# Nanobody changes against a SiaC family protein

The target is a SiaC family regulatory phosphoprotein domain-containing protein from Bacteroidota.

Target sequence: MEDLFYEATHSTPGIALNSSTGTIELYGRSIPENAMNVYKPVLNWLDKYSVQPKETTTLNFKIEFFNTSSSKFILQILKKLEELHRQNFEVKVNWFYNDEDILDLAEDYKELVKIPFAFHEAVLK

Starting nanobody, numbered sequentially like the target: EVQLVESGGGTVQPGGSLRLSCEVSGTIRLVILRGWDRQAPGKQRELVATIEVFGRTNYADSVKGRFAISRDKDKNTVYLEMNNLKPEDTAVYYCDVFRLVADFVEEIRSWGQGTQVTVSS

Predicted complex (target, then binder):
């Protein structure tokens, strides 16, 4: 299956989807006018990837902030990872944060999906 | 278990100001949006102001430049500052909380009577 890469823009996140390593990376800012257009390709990629996933699938979440419509799709991505975990594949979420409001939100996501999270403070200067 | 309690309403003359407060009791996880809506007698309920978790605000055209929404995370409180009030702002005001539940957004509305705002000359 094909890897996908989308460069970050002012309003849309950078997205790197690597099937050979089982690594998903999201970074930058996510304030799109149409979050479906941004995230549907990621969800479709995950569906195809999940047919024959790697032993370990890792999400590196580095988005600095995101709007309400993005919040829904972020949860859907996490739910697809939870499904892999239920099928006895290893999953890891590395959530990078730069303030306590982001960390509080990330902890809320962790409570809603039962998969391993690691929280990493990002130093931004 | 979660209650939303509005306060701060009252009667003012045109051009007056009021500050509404919404206090949340209990714990709501994964709140993505907070807001204020209002309902005048015989009219449909309308959303007038929202604030996203990262601070982005949105306003109905009828209140832009006059109303300001804010939150105090330490007190778990959302405010609506209403300036230059007009007779058409007369309504019962309600606060709302929107949270993610699995794959949909759940709206939690006040079960109380809201807070009455009356603008009369």
């Amino acid at each position: 299956m094909e890897d996908l890469f989308y460069e970050a823009t002012h309003s849309t996140p950078g997205i790197a989807l690597n099937s050979s390593t089982g690594t998903i990376e999201l970074y930058g800012r996510s304030i799109p006018e149409n979050a479906m257009n941004v995230y549907k390709p990621v969800l479709n990629w995950l569906d195809k990837y999940s047919v024959q996933p790697k032993e370990t699938t890792t999400l590196n979440f580095k988005i600095e902030f995101f709007n309400t419509s993005s919040s829904k799709f972020i949860l859907q991505i996490l739910k697809k990872l939870e499904e892999l975990h239920r099928q006895n594949f290893e999953v890891k979420v590395n959530w990078f944060y730069n303030d306590e409001d982001i960390l509080d939100l990330a902890e809320d996501y962790k409570e809603l999906v039962k998969i391993p999270f690691a929280f990493h403070e990002a130093v931004l200067k | 278990e979660v209650q939303l309690v509005e306060s701060g309403g009252g009667t003012v003359q045109p051009g007056g100001s009021l500050r509404l407060s919404c206090e949340v009791s209990g714990t709501i996880r994964l709140v993505i949006l907070r807001g204020w809506d209002r309902q005048a007698p015989g009219k449909q309920r309308e959303l007038v102001a929202t604030i996203e978790v990262f601070g982005r605000t949105n306003y109905a055209d009828s209140v832009k430049g006059r109303f300001a929404i804010s939150r105090d995370k330490d007190k778990n409180t959302v405010y609506l500052e209403m300036n230059n009030l007009k007779p058409e702002d007369t309504a019962v005001y309600y606060c709302d909380v929107f949270r993610l539940v699995a794959d949909f957004v759940e709206e939690i509305r006040s079960w109380g009577q809201g807070t009455q705002v009356t603008v009369s000359s």

All structures and binding outcomes here are computed predictions, untested by experiment.

## Glu52 to Arg, Arg56 to Lys

Problem: How do these changes in the binder's CDR2 fare?

Solution: The candidate ranks lower than the start. Glu52 originally rests against target Asn67 and hydrogen-bonds to the Thr68 backbone, while Arg56 hardly reaches the target. No reliable pose emerges afterwards, so neither change can be singled out.

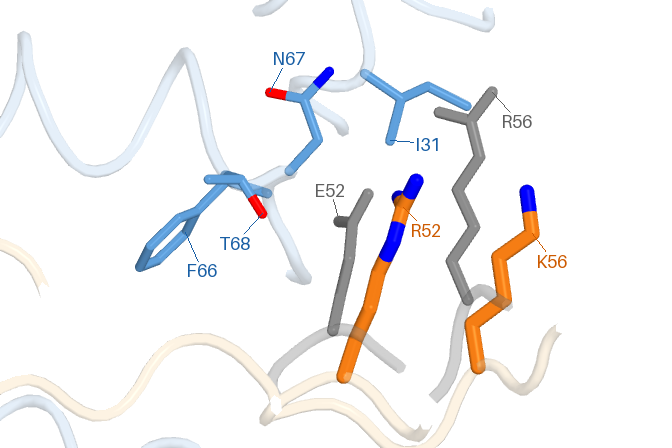
Glu52 to Arg and Arg56 to Lys near target Ile31, Phe66, Asn67 and Thr68, with old side chains gray, new ones orange and target residues blue. In every panel, a dashed line is a polar contact in that particular model; the discussion ignores those that don't recur across predictions.

## Asp103 to Glu

Problem: What does a longer acid in CDR3 do?

Solution: Predicted affinity holds steady, and the start remains the running best. Aspartate has no lasting contact; glutamate reaches target Gln76, apparently to little effect.

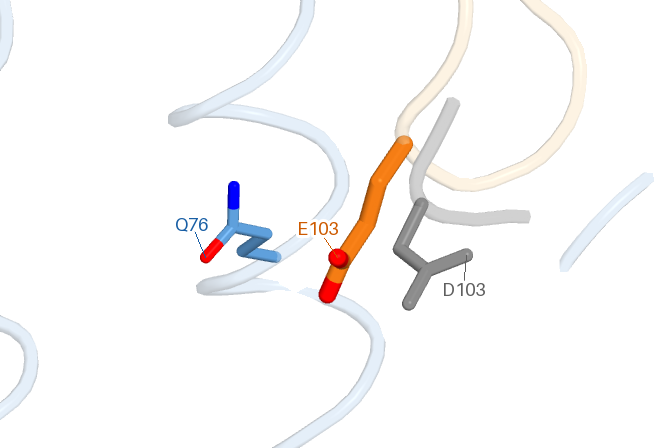
Asp103 to Glu beside target Gln76.

## Ile32 to Thr, Phe54 to Leu

Problem: How do smaller side chains in CDR1 and CDR2 compare?

Solution: They rank about level and are not kept. Thr32 preserves isoleucine's packing and backbone hydrogen bond with target Thr68. Leu54 retains phenylalanine's hydrophobic partners, target Phe65, Phe66, Ile102 and Leu105, and adds Asp101.

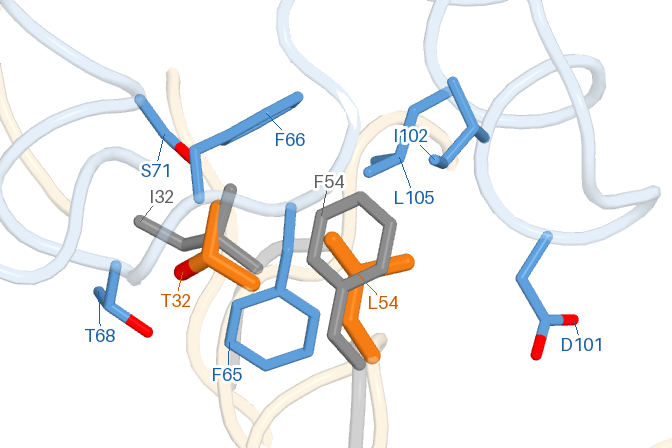
Ile32 to Thr and Phe54 to Leu with target Phe65, Phe66, Thr68, Ile102 and Leu105.

## Leu33 to Tyr, Glu52 to Thr, Leu100 to Phe

Problem: What follows from a change in each CDR?

Solution: The candidate underperforms in silico, with no dependable pose. Previously, Leu33 grazes target Thr68, Glu52 meets Asn67 and Thr68, and Leu100 lies against helical Ser71, Lys72 and Leu75. The aromatic rings may crowd this surface, but the cause is unresolved.

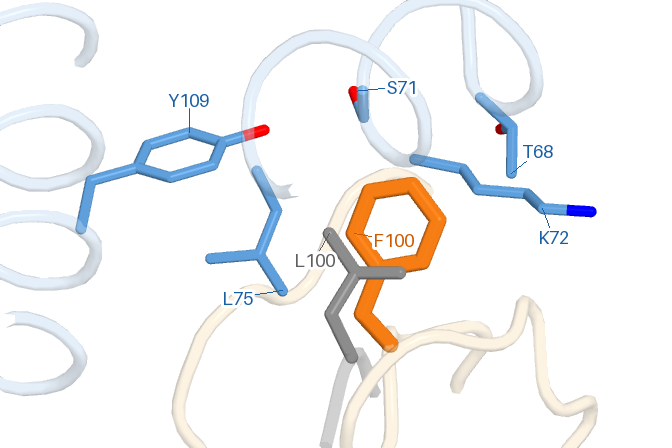
Leu100 to Phe near target Ser71, Lys72 and Leu75.

## Leu33 to Gln

Problem: How does a polar side chain fare at this CDR1 position?

Solution: Predicted affinity rises, making this the running best. Where leucine only brushes target Thr68, glutamine packs and hydrogen-bonds, plausibly because its amide suits threonine's polarity. In CDR3, Ala102 gains contact with target Leu112, and Val105 with Leu75 and Gln76.

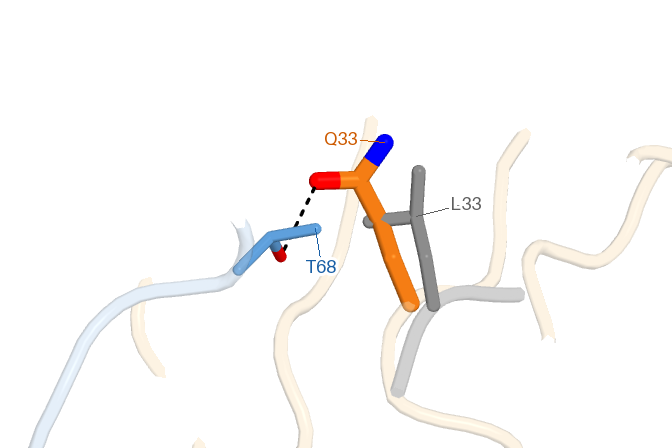
Leu33 to Gln beside target Thr68.

## Arg29 to Lys, Ile32 to Lys, Arg56 to Gly

Problem: What happens with new lysines in CDR1 and a glycine in CDR2?

Solution: The candidate ranks far lower, and its pose is uncertain. In the running best, Arg29 forms a salt bridge with target Asp108, Ile32 sits against Thr68 and Ser71, and Arg56 is peripheral. Burying a charge at position 32 could be costly, though nothing isolates it.

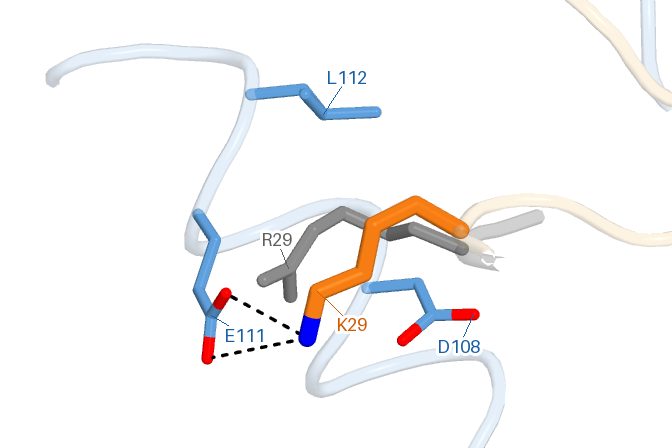
Arg29 to Lys near target Asp108, Glu111 and Leu112.

## Arg29 to Lys, Phe54 to Leu

Problem: How do these CDR1 and CDR2 changes work together?

Solution: The pair outperforms the running best in silico and replaces it. Lys29 keeps arginine's salt bridge to target Asp108 and adds one to Glu111, suiting this acidic stretch of helix. Leu54 again adds target Asp101 to phenylalanine's contacts, and binder Arg56 settles against Phe65. Either change could contribute.

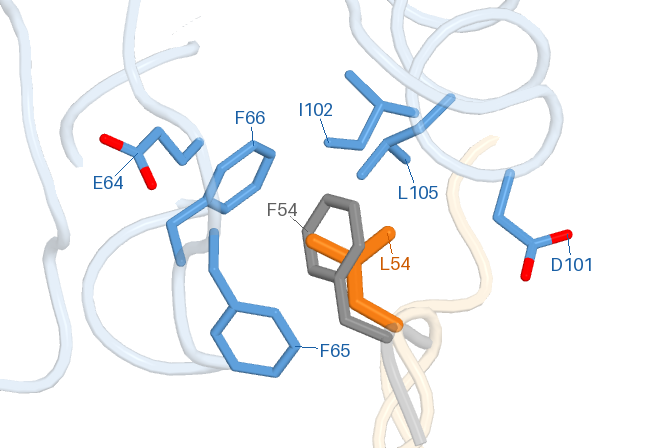
Phe54 to Leu among target Phe65, Phe66, Asp101, Ile102 and Leu105.

## Leu30 to Lys

Problem: What does another positive charge in CDR1 do?

Solution: Predicted affinity falls sharply. Leucine nestles against target Asp108, Tyr109 and Leu112, with a backbone hydrogen bond to Asp108. Lysine gains a salt bridge to Glu111 but loses that hydrogen bond and the Tyr109 contact, while binder Lys29 loses its packing against Glu111. The charge probably fits this partly hydrophobic site poorly and disturbs the loop.

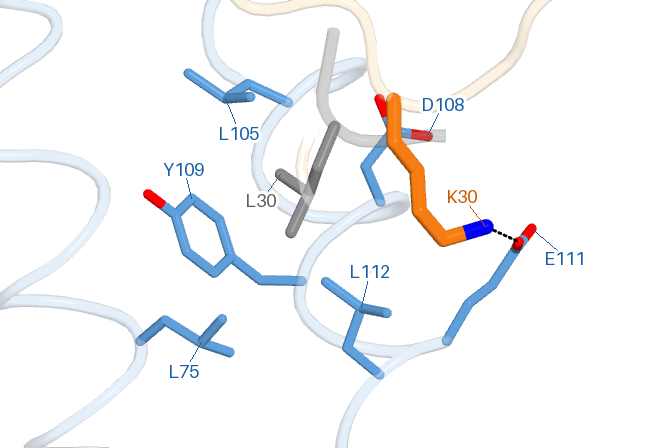
Leu30 to Lys near target Asp108, Tyr109, Glu111 and Leu112.

## Arg56 to Ile, Ala102 to Phe, Val105 to Phe

Problem: How does added hydrophobicity in CDR2 and CDR3 fare?

Solution: It ranks lower. Ile56 keeps target Phe65 and adds Asn67, and Phe102 keeps Leu112, but Phe105 holds Gln76 while losing Leu75. Despite new contacts elsewhere, binder Gln33 loses its hydrogen bond, and Val53 and Leu54 leave target Leu105. The bulky rings may shift the nanobody.

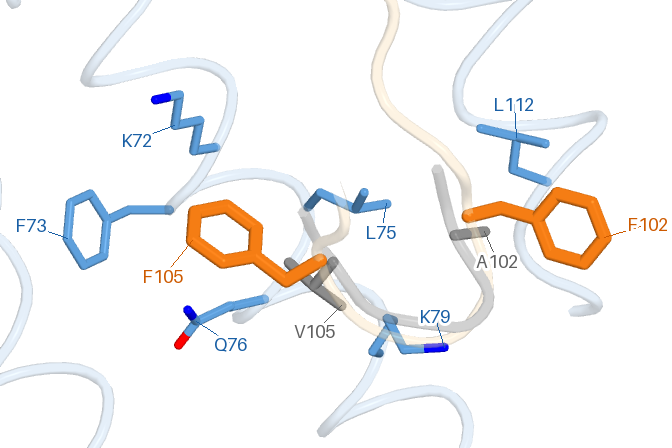
Ala102 to Phe and Val105 to Phe near target Leu75, Gln76 and Leu112.

## Ile28 to Met

Problem: What does a more flexible CDR1 side chain do?

Solution: The ranking barely moves, so isoleucine stays. Both residues only skim target Asp108, suggesting a peripheral position, although binder Leu30 gains contact with target Leu105.

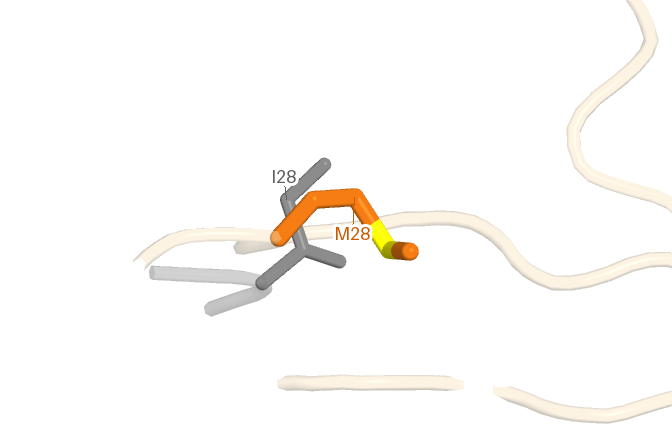
Ile28 to Met, with no target residue near enough to draw.

## Phe98 to Leu, Val101 to Glu

Problem: How do these CDR3 changes compare with the running best?

Solution: The candidate ranks higher and is carried forward. Leu98 grazes target Thr68, where phenylalanine has no stable contact, and Glu101, like valine, scarcely meets Leu75. The benefit may be indirect: binder Ala102 gains a backbone hydrogen bond to target Lys79, and Leu30 reaches Leu75.

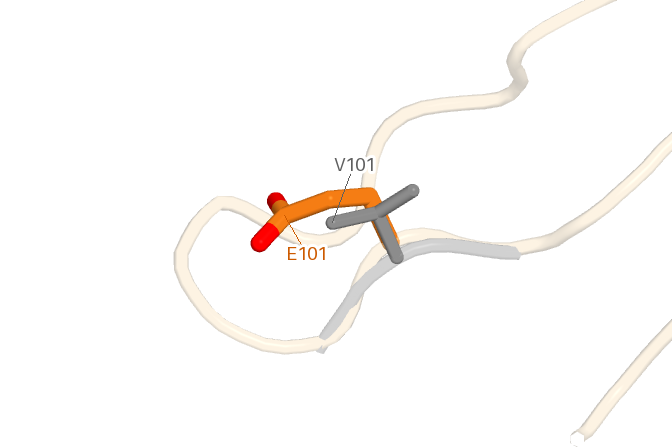
Val101 to Glu, with no target residue within drawing range.

## Leu100 to Ser, Ala102 to Lys

Problem: What follows when these CDR3 positions turn polar?

Solution: The candidate underperforms heavily in silico and yields no trustworthy pose. Serine probably cannot replace leucine's packing against target Ser71, Lys72 and Leu75. Lysine brings positive charge where alanine meets target Leu112 and Lys79, so either change could be responsible.

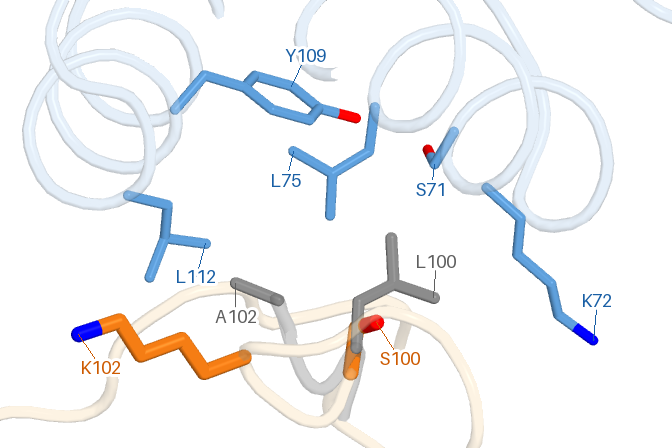
Leu100 to Ser and Ala102 to Lys near target Ser71, Lys72, Leu75 and Leu112.

## Val53 to Ala, Asp103 to Glu, Phe104 to Asn

Problem: How does this combination across CDR2 and CDR3 fare?

Solution: Predicted affinity rises, and it becomes the running best. Ala53 touches target Leu105 as valine does, position 103 still just brushes Lys79, and position 104 remains without a stable partner. Binder Leu30 even loses target Leu75, so the contacts do not explain the gain.

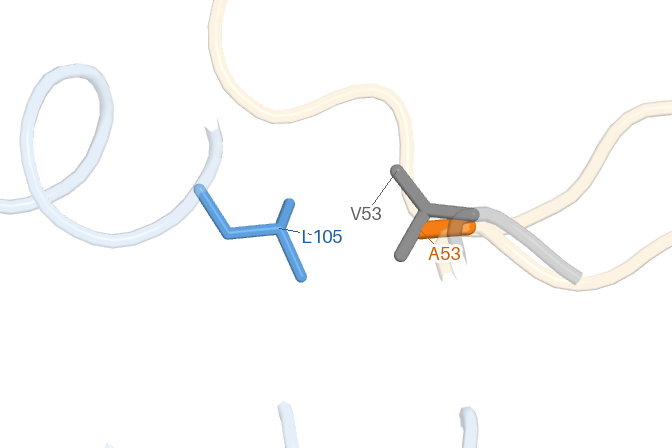
Val53 to Ala beside target Leu105.

## Leu30 to Ala

Problem: What does trimming this CDR1 side chain do?

Solution: The candidate ranks about the same and is set aside. Alanine loses packing against target Leu105, Asp108 and Tyr109 but keeps Leu112 and the backbone hydrogen bond to Asp108. Binder Leu100 picks up Tyr109. Lysine's earlier penalty therefore seems to reflect its charge or the lost hydrogen bond more than lost packing.

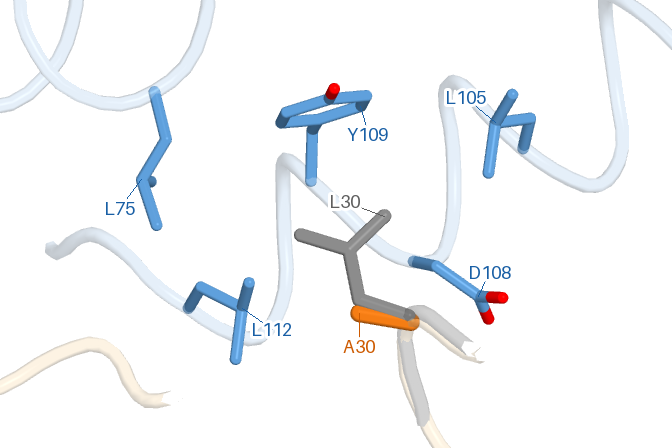
Leu30 to Ala near target Leu105, Asp108, Tyr109 and Leu112.

## Ile28 to Leu, Glu52 to Pro, Leu54 to Ala

Problem: How do these CDR1 and CDR2 changes compare?

Solution: Predicted affinity is essentially unchanged, and the running best stands. Leu28 stays peripheral, and Pro52 keeps target Asn67 but loses Thr68. Ala54 gives up Phe65, Asp101 and Leu105, while its backbone and binder Gly55's hydrogen-bond to the target's Phe66 backbone. This pairing may offset the losses, which include binder Ile32's hydrogen bond to Thr68.

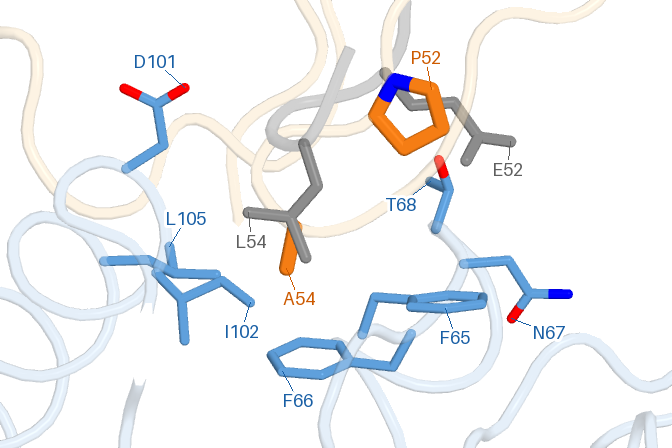
Glu52 to Pro and Leu54 to Ala near target Phe65, Phe66, Asn67 and Thr68.

## Leu54 to Phe

Problem: What happens when the original CDR2 ring returns?

Solution: The candidate ranks lower, so leucine stays. Phenylalanine keeps the hydrophobic partners but loses target Asp101, and binder Arg56 leaves Phe65. Leucine appears to fit better in this background, although its first appearance, alongside Thr32, is neutral.

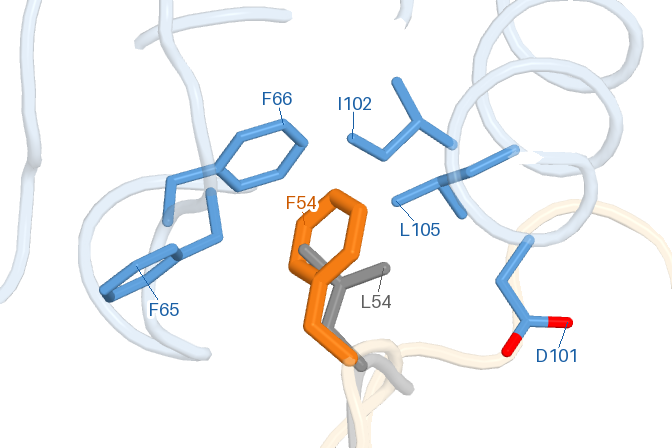
Leu54 to Phe among target Phe65, Phe66, Asp101, Ile102 and Leu105.

## What this target wants from a binder

The best design overall ranks far above the start, with a confidently predicted interface. It carries Arg29 to Lys, Leu33 to Gln, Val53 to Ala, Phe54 to Leu, Phe98 to Leu, Val101 to Glu, Asp103 to Glu and Phe104 to Asn.

Final sequence: EVQLVESGGGTVQPGGSLRLSCEVSGTIKLVIQRGWDRQAPGKQRELVATIEALGRTNYADSVKGRFAISRDKDKNTVYLEMNNLKPEDTAVYYCDVLRLEAENVEEIRSWGQGTQVTVSS

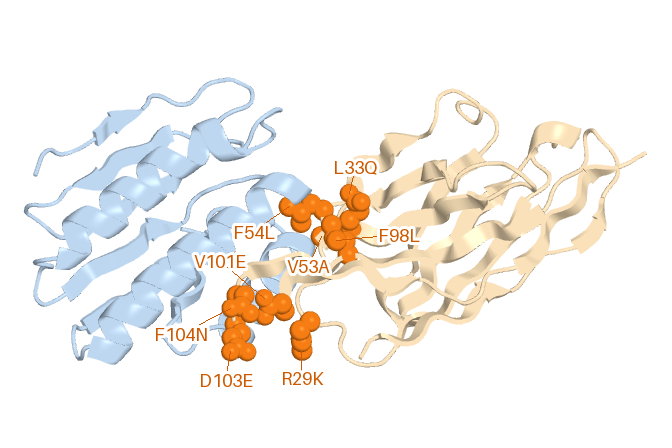
The final complex, with the target pale blue, the binder pale orange and changed side chains as orange spheres.

The predictions favor positive charges facing the target's acids: binder Lys29 at Asp108, and the unchanged framework Lys73 at Asp101 and Asp104. They favor an uncharged residue at binder position 30, leucine or alanine, with its backbone bonded to target Asp108. Beside target Thr68, binder position 32 accepts isoleucine or threonine, and position 33 prefers glutamine to leucine, although its hydrogen bond is absent from the final model.

Aliphatic side chains suit the hydrophobic surfaces: binder Leu54 among target Phe65, Phe66, Ile102 and Leu105, binder Leu100 and Val105 along Lys72 and Leu75, and binder Ala102 by Leu112.

The predictions disfavor lysine at binder position 30 and, in the final background, phenylalanine at 54. Aromatic rings at 33, 100, 102 or 105, lysine at 32 or 102, arginine or threonine at 52, and serine at 100 warrant caution, though each appears only in a lower-ranking combination.